Student: How does a minibinder grip a helical surface where tyrosines and leucines lie among charged side chains? My target is a thioredoxin from Alteribacillus, and my binder has 82 residues.

Target: MENETSILLFSKEENLYEEKPYYQALLHLNKQCGNEEMNIKIVSANNNDLVKYLGIKTFPSLYVMEGKNMQSVYEGEADSFNIETFLKKNIRCEKGKEMND

Starting binder: NEEDEEELQGEDEGAKELQRKAIAYLRLMRKEAPTMSTEELDKFAPMFDKNVDVALAKGYNAVARAAMRAFKIVSIVLLARN

Predicted complex (target, then binder):
């Protein structure tokens, strides 16, 4: 299987309002990037086994996976600019943005 | 407890309209989202986002929660269709 980019947003009901900048950043990335090899999933904190396995202590938190390998984690401020910057650094984006400089 | 979701009165007619719009769009998204174009969905995401901001700024907790859930649902649909 080719390396597929997976983006996991770990979501918790009590942090619902802090999640807004995360959705904003993910939606913006999705408009700018191709969708064929990018898999974005929102994972509920009710899945405690996965939370424990990854050692997640901050909600929301954003995990970038390449295939089965964890590449990077974002647990910073709930700010869409910072989150989008993190995503652009860690995800290759090939959608038909302007090709010229 | 008794319902704490009573509407604010007086100068908050804007909040009532916002709540009604958010609920109506949530119902529409639940029914029509599987068949809507990405372009149509792109219109709704910013609208729900703004509704969240306005509701939070005014302290309309029930409206804000409903709008945020609608925004989350739209976001999930848009992300899943890519």
């Amino acid at each position: 299987m080719e390396n597929e980019t997976s983006i996991l947003l770990f979501s918790k009901e009590e942090n619902l309002y802090e999640e807004k900048p995360y959705y904003q950043a993910l939606l913006h990335l999705n408009k700018q990037c191709g969708n064929e090899e990018m898999n974005i999933k929102i994972v509920s904190a009710n899945n405690n086994d996965l939370v424990k396995y990854l050692g997640i202590k901050t909600f929301p938190s954003l995990y970038v996976m390449e295939g089965k390998n964890m590449q990077s984690v974002y647990e910073g401020e709930a700010d869409s600019f910072n989150i989008e910057t993190f995503l652009k650094k860690n995800i290759r984006c090939e959608k038909g943005k302007e090709m010229n400089d | 407890n008794e319902e704490d979701e009573e509407e604010l009165q007086g100068e908050d007619e804007g909040a009532k309209e916002l709540q009604r719009k958010a609920i109506a769009y949530l119902r529409l998204m639940r029914k029509e989202a599987p068949t809507m174009s990405t372009e149509e969905l792109d219109k709704f995401a910013p609208m729900f986002d703004k509704n969240v901001d306005v509701a939070l700024a005014k302290g309309y907790n029930a409206v804000a929660r409903a709008a945020m859930r609608a925004f989350k649902i739209v976001s999930i649909v848009l992300l899943a269709r890519n």

Tutor: Greasy groups gain from burial, while charged groups need partners if they give up water. The binder approaches with helices 3 and 4, facing the target's Tyr17, Lys20, Tyr23 and Leu27. Every structure and effect we discuss is a computational prediction assessed at the interface, not a measurement.

Student: Each step modifies the best design so far, the parent sequence. What does L56W do?

Tutor: Predicted binding is much stronger, and this becomes the parent sequence. Position 56, in helix 3, rests against the target's Tyr17 as either leucine or tryptophan. The binder's Val52 now reaches that tyrosine too, while Ala64 loses touch with it. The broad indole may fit the tyrosine ring better in this setting.

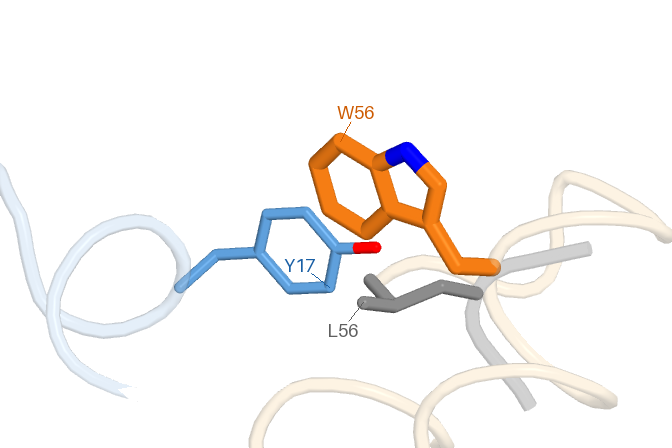
L56W beside the target's Tyr17, with the old side chain gray, the new one orange and target residues blue. Dashes in these pictures mark polar contacts in a single prediction; the text follows the consensus of the predictions, so the two can differ.

Student: What about D49E/R65H/L79I?

Tutor: It is predicted to weaken binding, so the parent sequence stays. In helix 3, Glu49 keeps the hydrogen bond to the target's Gln24 but loses aspartate's salt bridge to Lys20. In helix 4, His65 trades arginine's salt bridge with Glu13 for packing against the target's Leu16. Ile79 keeps the target's Leu27 and Ile40 but lets go of Leu26 and Asn30. Any of these losses could contribute.

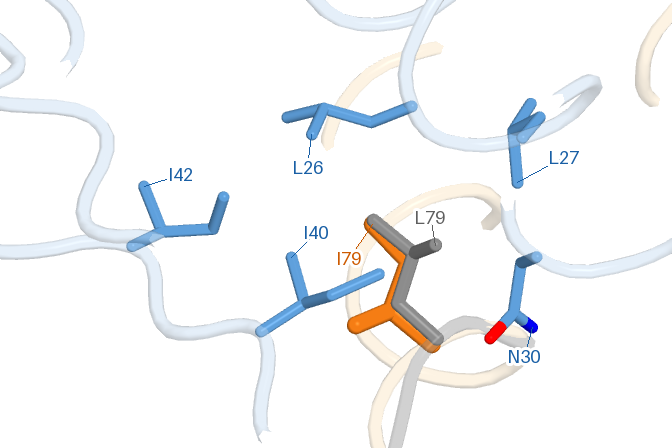
L79I with the target's Leu26, Leu27, Asn30, Ile40 and Ile42.

Student: And T35S?

Tutor: Predicted binding is essentially unchanged, and it is not kept. This helix 2 position has no lasting contact with the target, with or without threonine's methyl group.

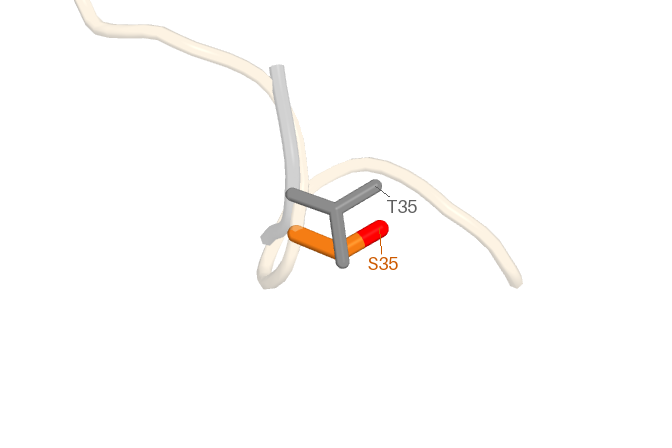
T35S, with no target residue near enough to draw.

Student: How does K16R/L18P/W56L fare?

Tutor: It is a better predicted binder and becomes the parent sequence. The binder's positions 16 and 18, in helix 2, make no steady target contact before or after. The restored Leu56 packs against the target's Tyr17, as tryptophan did. Ala64 regains that tyrosine, while Arg65 and Asp49 gain backbone hydrogen bonds with the target's Tyr17 and Lys20, respectively.

Proline often disrupts a helix and might adjust the fold, but no substitution is isolated here. We cannot conclude that leucine itself beats tryptophan.

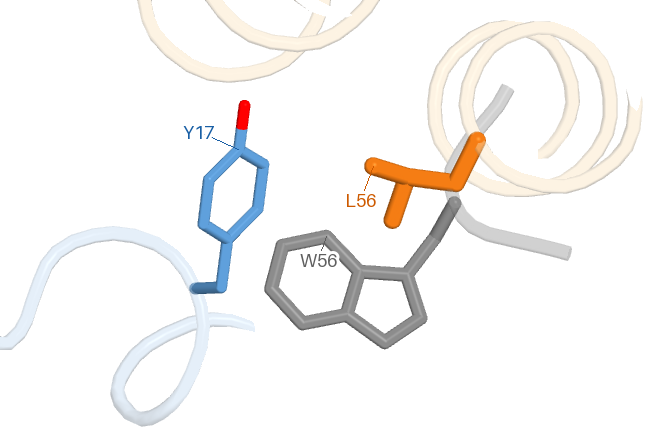
W56L beside the target's Tyr17.

Student: What happens with F71Y?

Tutor: The change is computed to be neutral and is not adopted. Either ring, projecting from helix 4, lies against the target's Lys20, Tyr23 and Leu27. The added hydroxyl appears tolerated but finds no hydrogen-bond partner on the target.

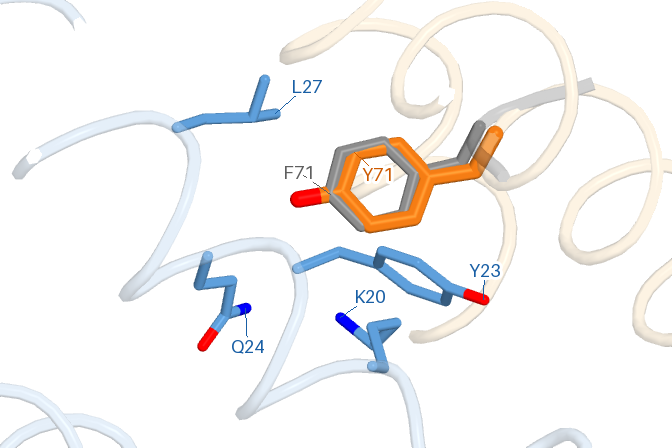
F71Y among the target's Lys20, Tyr23, Gln24 and Leu27.

Student: What does D12L/Q19A/Y60E do?

Tutor: Predicted binding stays about level, so the parent sequence stands. The binder's positions 12 and 60 are in loops and 19 is in helix 2. None engages the target consistently in either form, which may be why moving charges around matters so little.

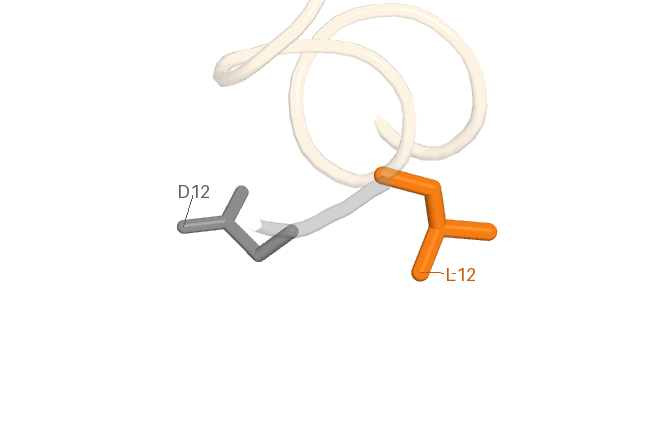
D12L, with the old binder laid onto the new pose and no target residue within drawing range.

Student: And D12P/Q19A/D42E?

Tutor: It is a comparable predicted binder and is not retained. Positions 12 and 19 remain out of steady contact. Position 42, in helix 3, only grazes the target's Lys31 as either acid, so the longer side chain yields no salt bridge.

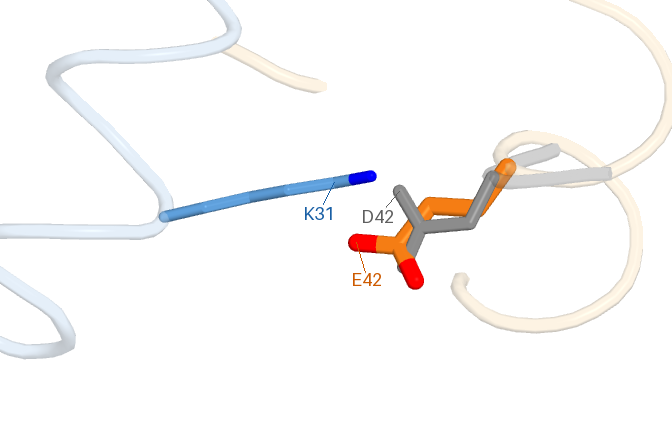
D42E near the target's Lys31.

Student: What about A64V/K72M/L78N?

Tutor: Predicted binding is far weaker, and the variant is dropped. All three substitutions lie in helix 4. In the parent sequence, Ala64 packs against the target's Tyr17 and Leu78 against Leu27. Lys72 hydrogen-bonds to the target's Ser11, forms a salt bridge with Glu19 and leans on Tyr23. The variant has no reliable docking position, so its contacts are unknown. Crowding from valine, methionine's lack of charge or asparagine's polarity could each be involved.

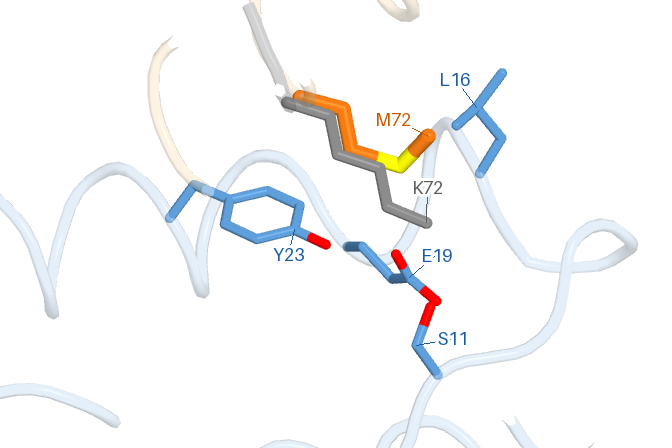
K72M laid onto the earlier design's pose, with the target's Ser11, Leu16, Glu19 and Tyr23.

Student: How does K72A/S75A/N82F come out?

Tutor: It is computed to be strongly unfavorable and is discarded. Alanine cannot supply Lys72's polar contacts. Ser75, in helix 4, had nestled against the target's Tyr23 and Leu27, and the binder's terminal Asn82 had hydrogen-bonded to the backbone of the target's Asn35, which a phenylalanine side chain cannot do. The complex cannot be modelled with confidence, and the responsibility cannot be divided.

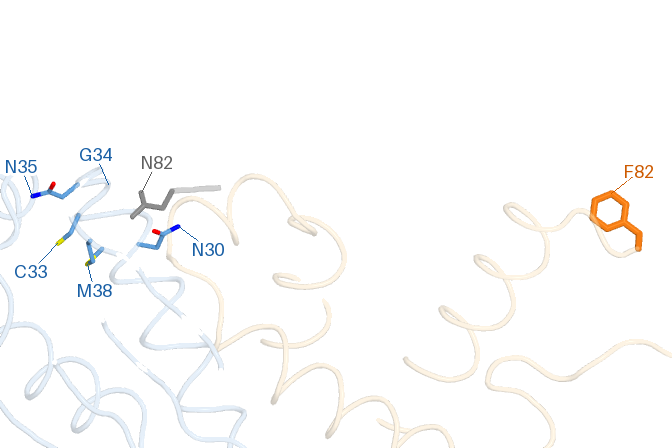
N82F laid onto the earlier design's pose, near the target's Asn30, Cys33, Gly34, Asn35 and Met38.

Student: What does K72E do alone?

Tutor: This substitution is predicted to weaken binding, so lysine stays. Glu72 still packs against the target's Tyr23, but the Ser11 hydrogen bond and Glu19 salt bridge are gone, and its negative charge sits close to Glu19. That suggests lysine's charged tip matters beyond the packing of its stem. Since even a reversed charge retains a pose, the partner substitutions probably contributed in the previous two steps.

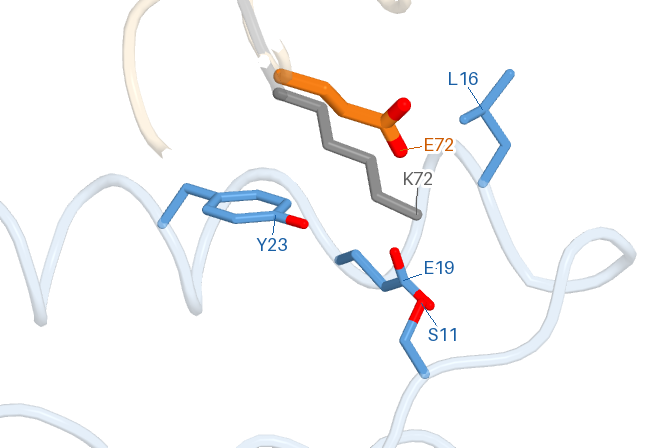
K72E with the target's Ser11, Leu16, Glu19 and Tyr23.

Student: And R69A/L79I/N82G?

Tutor: This is a much poorer predicted binder and is set aside. Arg69, in helix 4, had paired with the target's Glu13 and packed against Leu16; alanine does neither. Ile79 holds the target's Leu26 and Ile40 but loses Leu27 and Asn30. Gly82 gives up the hydrogen bond to the target's Asn35 and merely brushes that region. The binder's Leu78 gains a backbone hydrogen bond with Asn30, apparently too little to compensate.

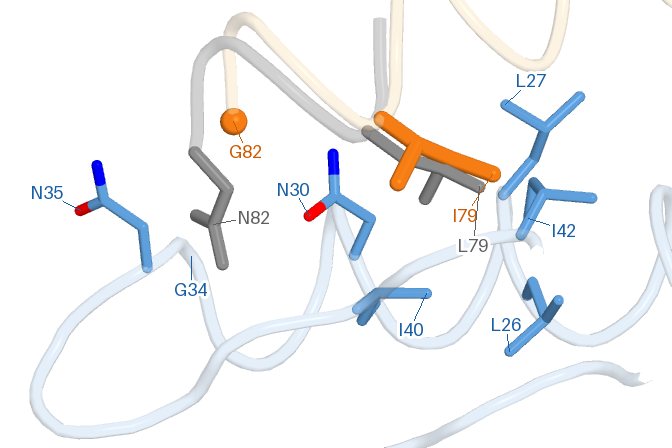
L79I and N82G with the target's Leu26, Leu27, Asn30, Gly34, Asn35, Ile40 and Ile42.

Student: What about P18S?

Tutor: Predicted binding hardly moves, and Pro18 stays. Neither residue has a stable contact with the target. This suggests that the earlier gain does not require proline specifically.

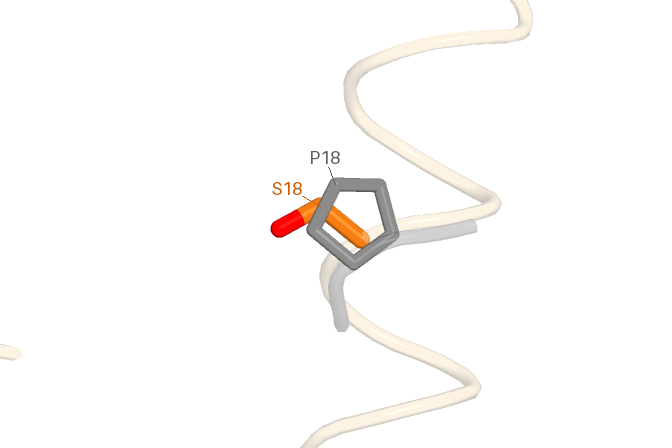
P18S, with no target residue close enough to show.

Student: How does D42E/L56V/S75I fare?

Tutor: It is computed to be about neutral, leaving the parent sequence in place. Glu42 now packs against the target's Lys31, while the shorter Val56 loses Tyr17. Ile75 keeps the target's Leu27 and exchanges Tyr23 for Ile42. Elsewhere, the binder's Ala45 gains Leu27 and Leu79 gains Ile42, but Phe71 and Leu78 lose Leu27, and Lys72 loses its salt bridge to Glu19. The gains and losses may roughly cancel.

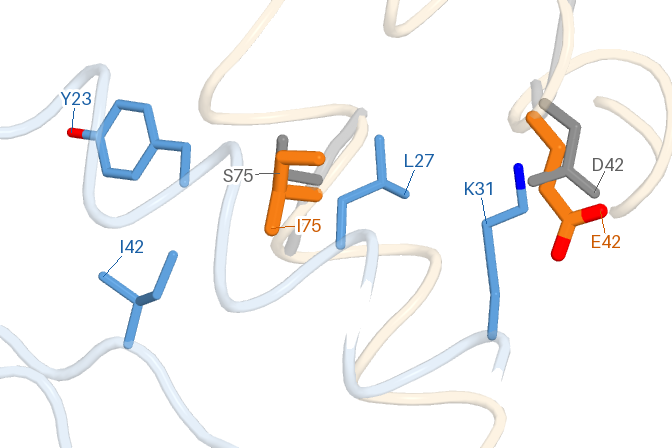
S75I and D42E with the target's Tyr23, Leu27, Lys31 and Ile42.

Student: What happens with D53W/M68L/N82D?

Tutor: Predicted binding is much weaker, so it is not carried forward. In helix 3, Asp53 had a salt bridge with the target's Lys20, whereas tryptophan finds no steady partner. In helix 4, Leu68 keeps the target's Leu16, Tyr17 and Lys20 but misses Tyr23, which the longer methionine reached. Asp82 still hydrogen-bonds to the target's Asn35 and adds a bond to Asn30. The losses at 53 and 68 are plausible causes, though neither is isolated.

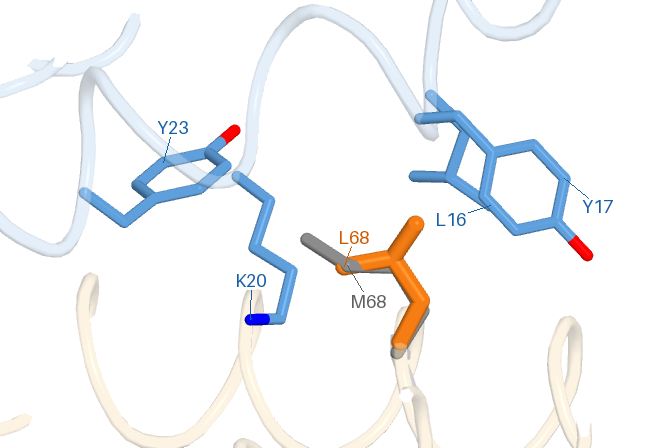
M68L among the target's Leu16, Tyr17, Lys20 and Tyr23.

Student: And A15S/K31N/T35S?

Tutor: There is no appreciable change in predicted binding, and the parent sequence remains. All three binder positions are in helix 2, without persistent target contacts before or after.

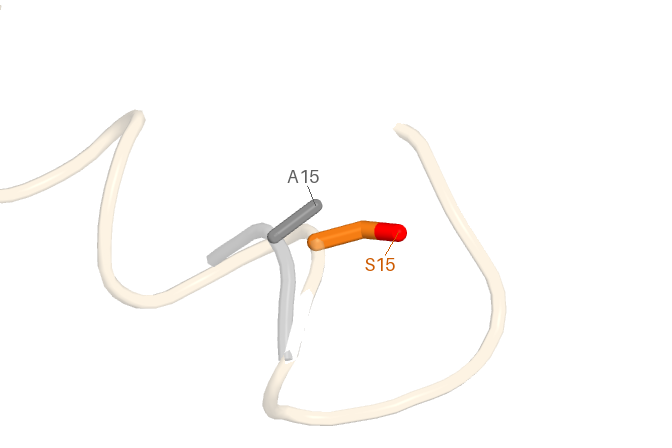
A15S, with no target residue near enough to appear.

Student: What does D53I/K72S/S75E do?

Tutor: It is predicted to weaken binding sharply and is not kept. The substitutions remove the charges that paired with the target's Lys20 and Glu19, and put an acid where serine sat against the target's Tyr23 and Leu27. Burying that acid could be costly, but no dependable pose emerges to show it.

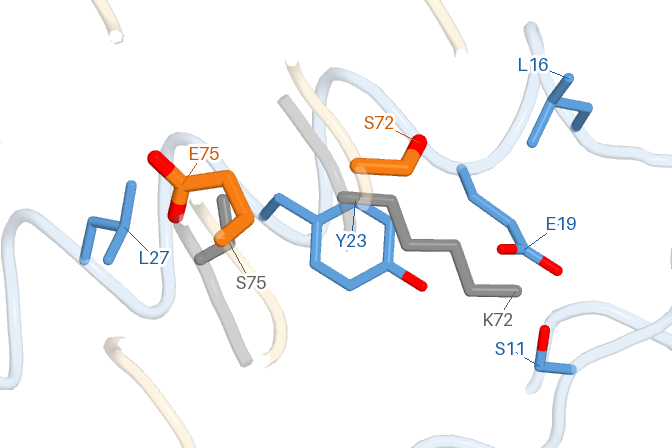
K72S and S75E laid onto the earlier design's pose, with the target's Ser11, Leu16, Glu19, Tyr23 and Leu27.

Student: What about R69M/K72L/N82L?

Tutor: The combination is computed to be highly unfavorable, and the parent sequence stays. Nonpolar side chains replace those that bonded with the target's Glu13, Ser11, Glu19 and Asn35. The binder's placement becomes uncertain, suggesting that greasy bulk cannot stand in for these polar contacts collectively.

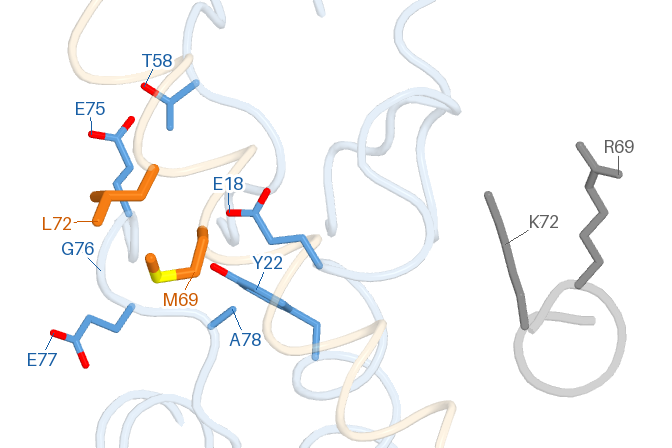
K72L and R69M laid onto the earlier design's pose, with the target's Glu18, Tyr22, Thr58, Glu75, Gly76, Glu77 and Ala78 drawn.

Student: Which design comes out best overall?

Tutor: The one from the fourth step, a much better predicted binder than the start, with a confidently modelled interface. Because position 56 returns to leucine, it differs from the start only by K16R/L18P. Neither residue contacts the target steadily, so direct contacts do not explain their effect.

Final binder: NEEDEEELQGEDEGAREPQRKAIAYLRLMRKEAPTMSTEELDKFAPMFDKNVDVALAKGYNAVARAAMRAFKIVSIVLLARN

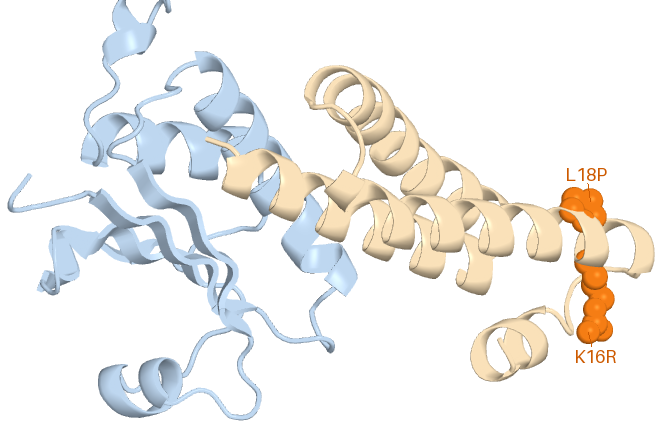
The final complex, with the target pale blue, the binder pale orange and side chains differing from the start as orange spheres.

Student: So what does this target want from a binder?

Tutor: The predictions favor a hydrophobic strip bordered by matched charges. The binder's Val52, Leu56 and Ala64 surround the target's Tyr17. A long, flexible Met68 and an aromatic ring at 71 cover the target's Lys20 and Tyr23, while Ile76, Leu78 and Leu79 extend the packing toward Leu27, Ile40 and Ile42.

Around that strip, they favor acids at binder positions 49 and 53 for the target's Lys20, Arg69 for Glu13, Lys72 for Ser11 and Glu19, and a hydrogen-bonding side chain at 82. Lys72 has the most direct support; the others rest on contacts and combined substitutions.

The predictions argue against an acid at 72 and against removing several polar contacts together. Isoleucine at 79 also merits caution, since it reaches less of the target than leucine in both variants that carry it.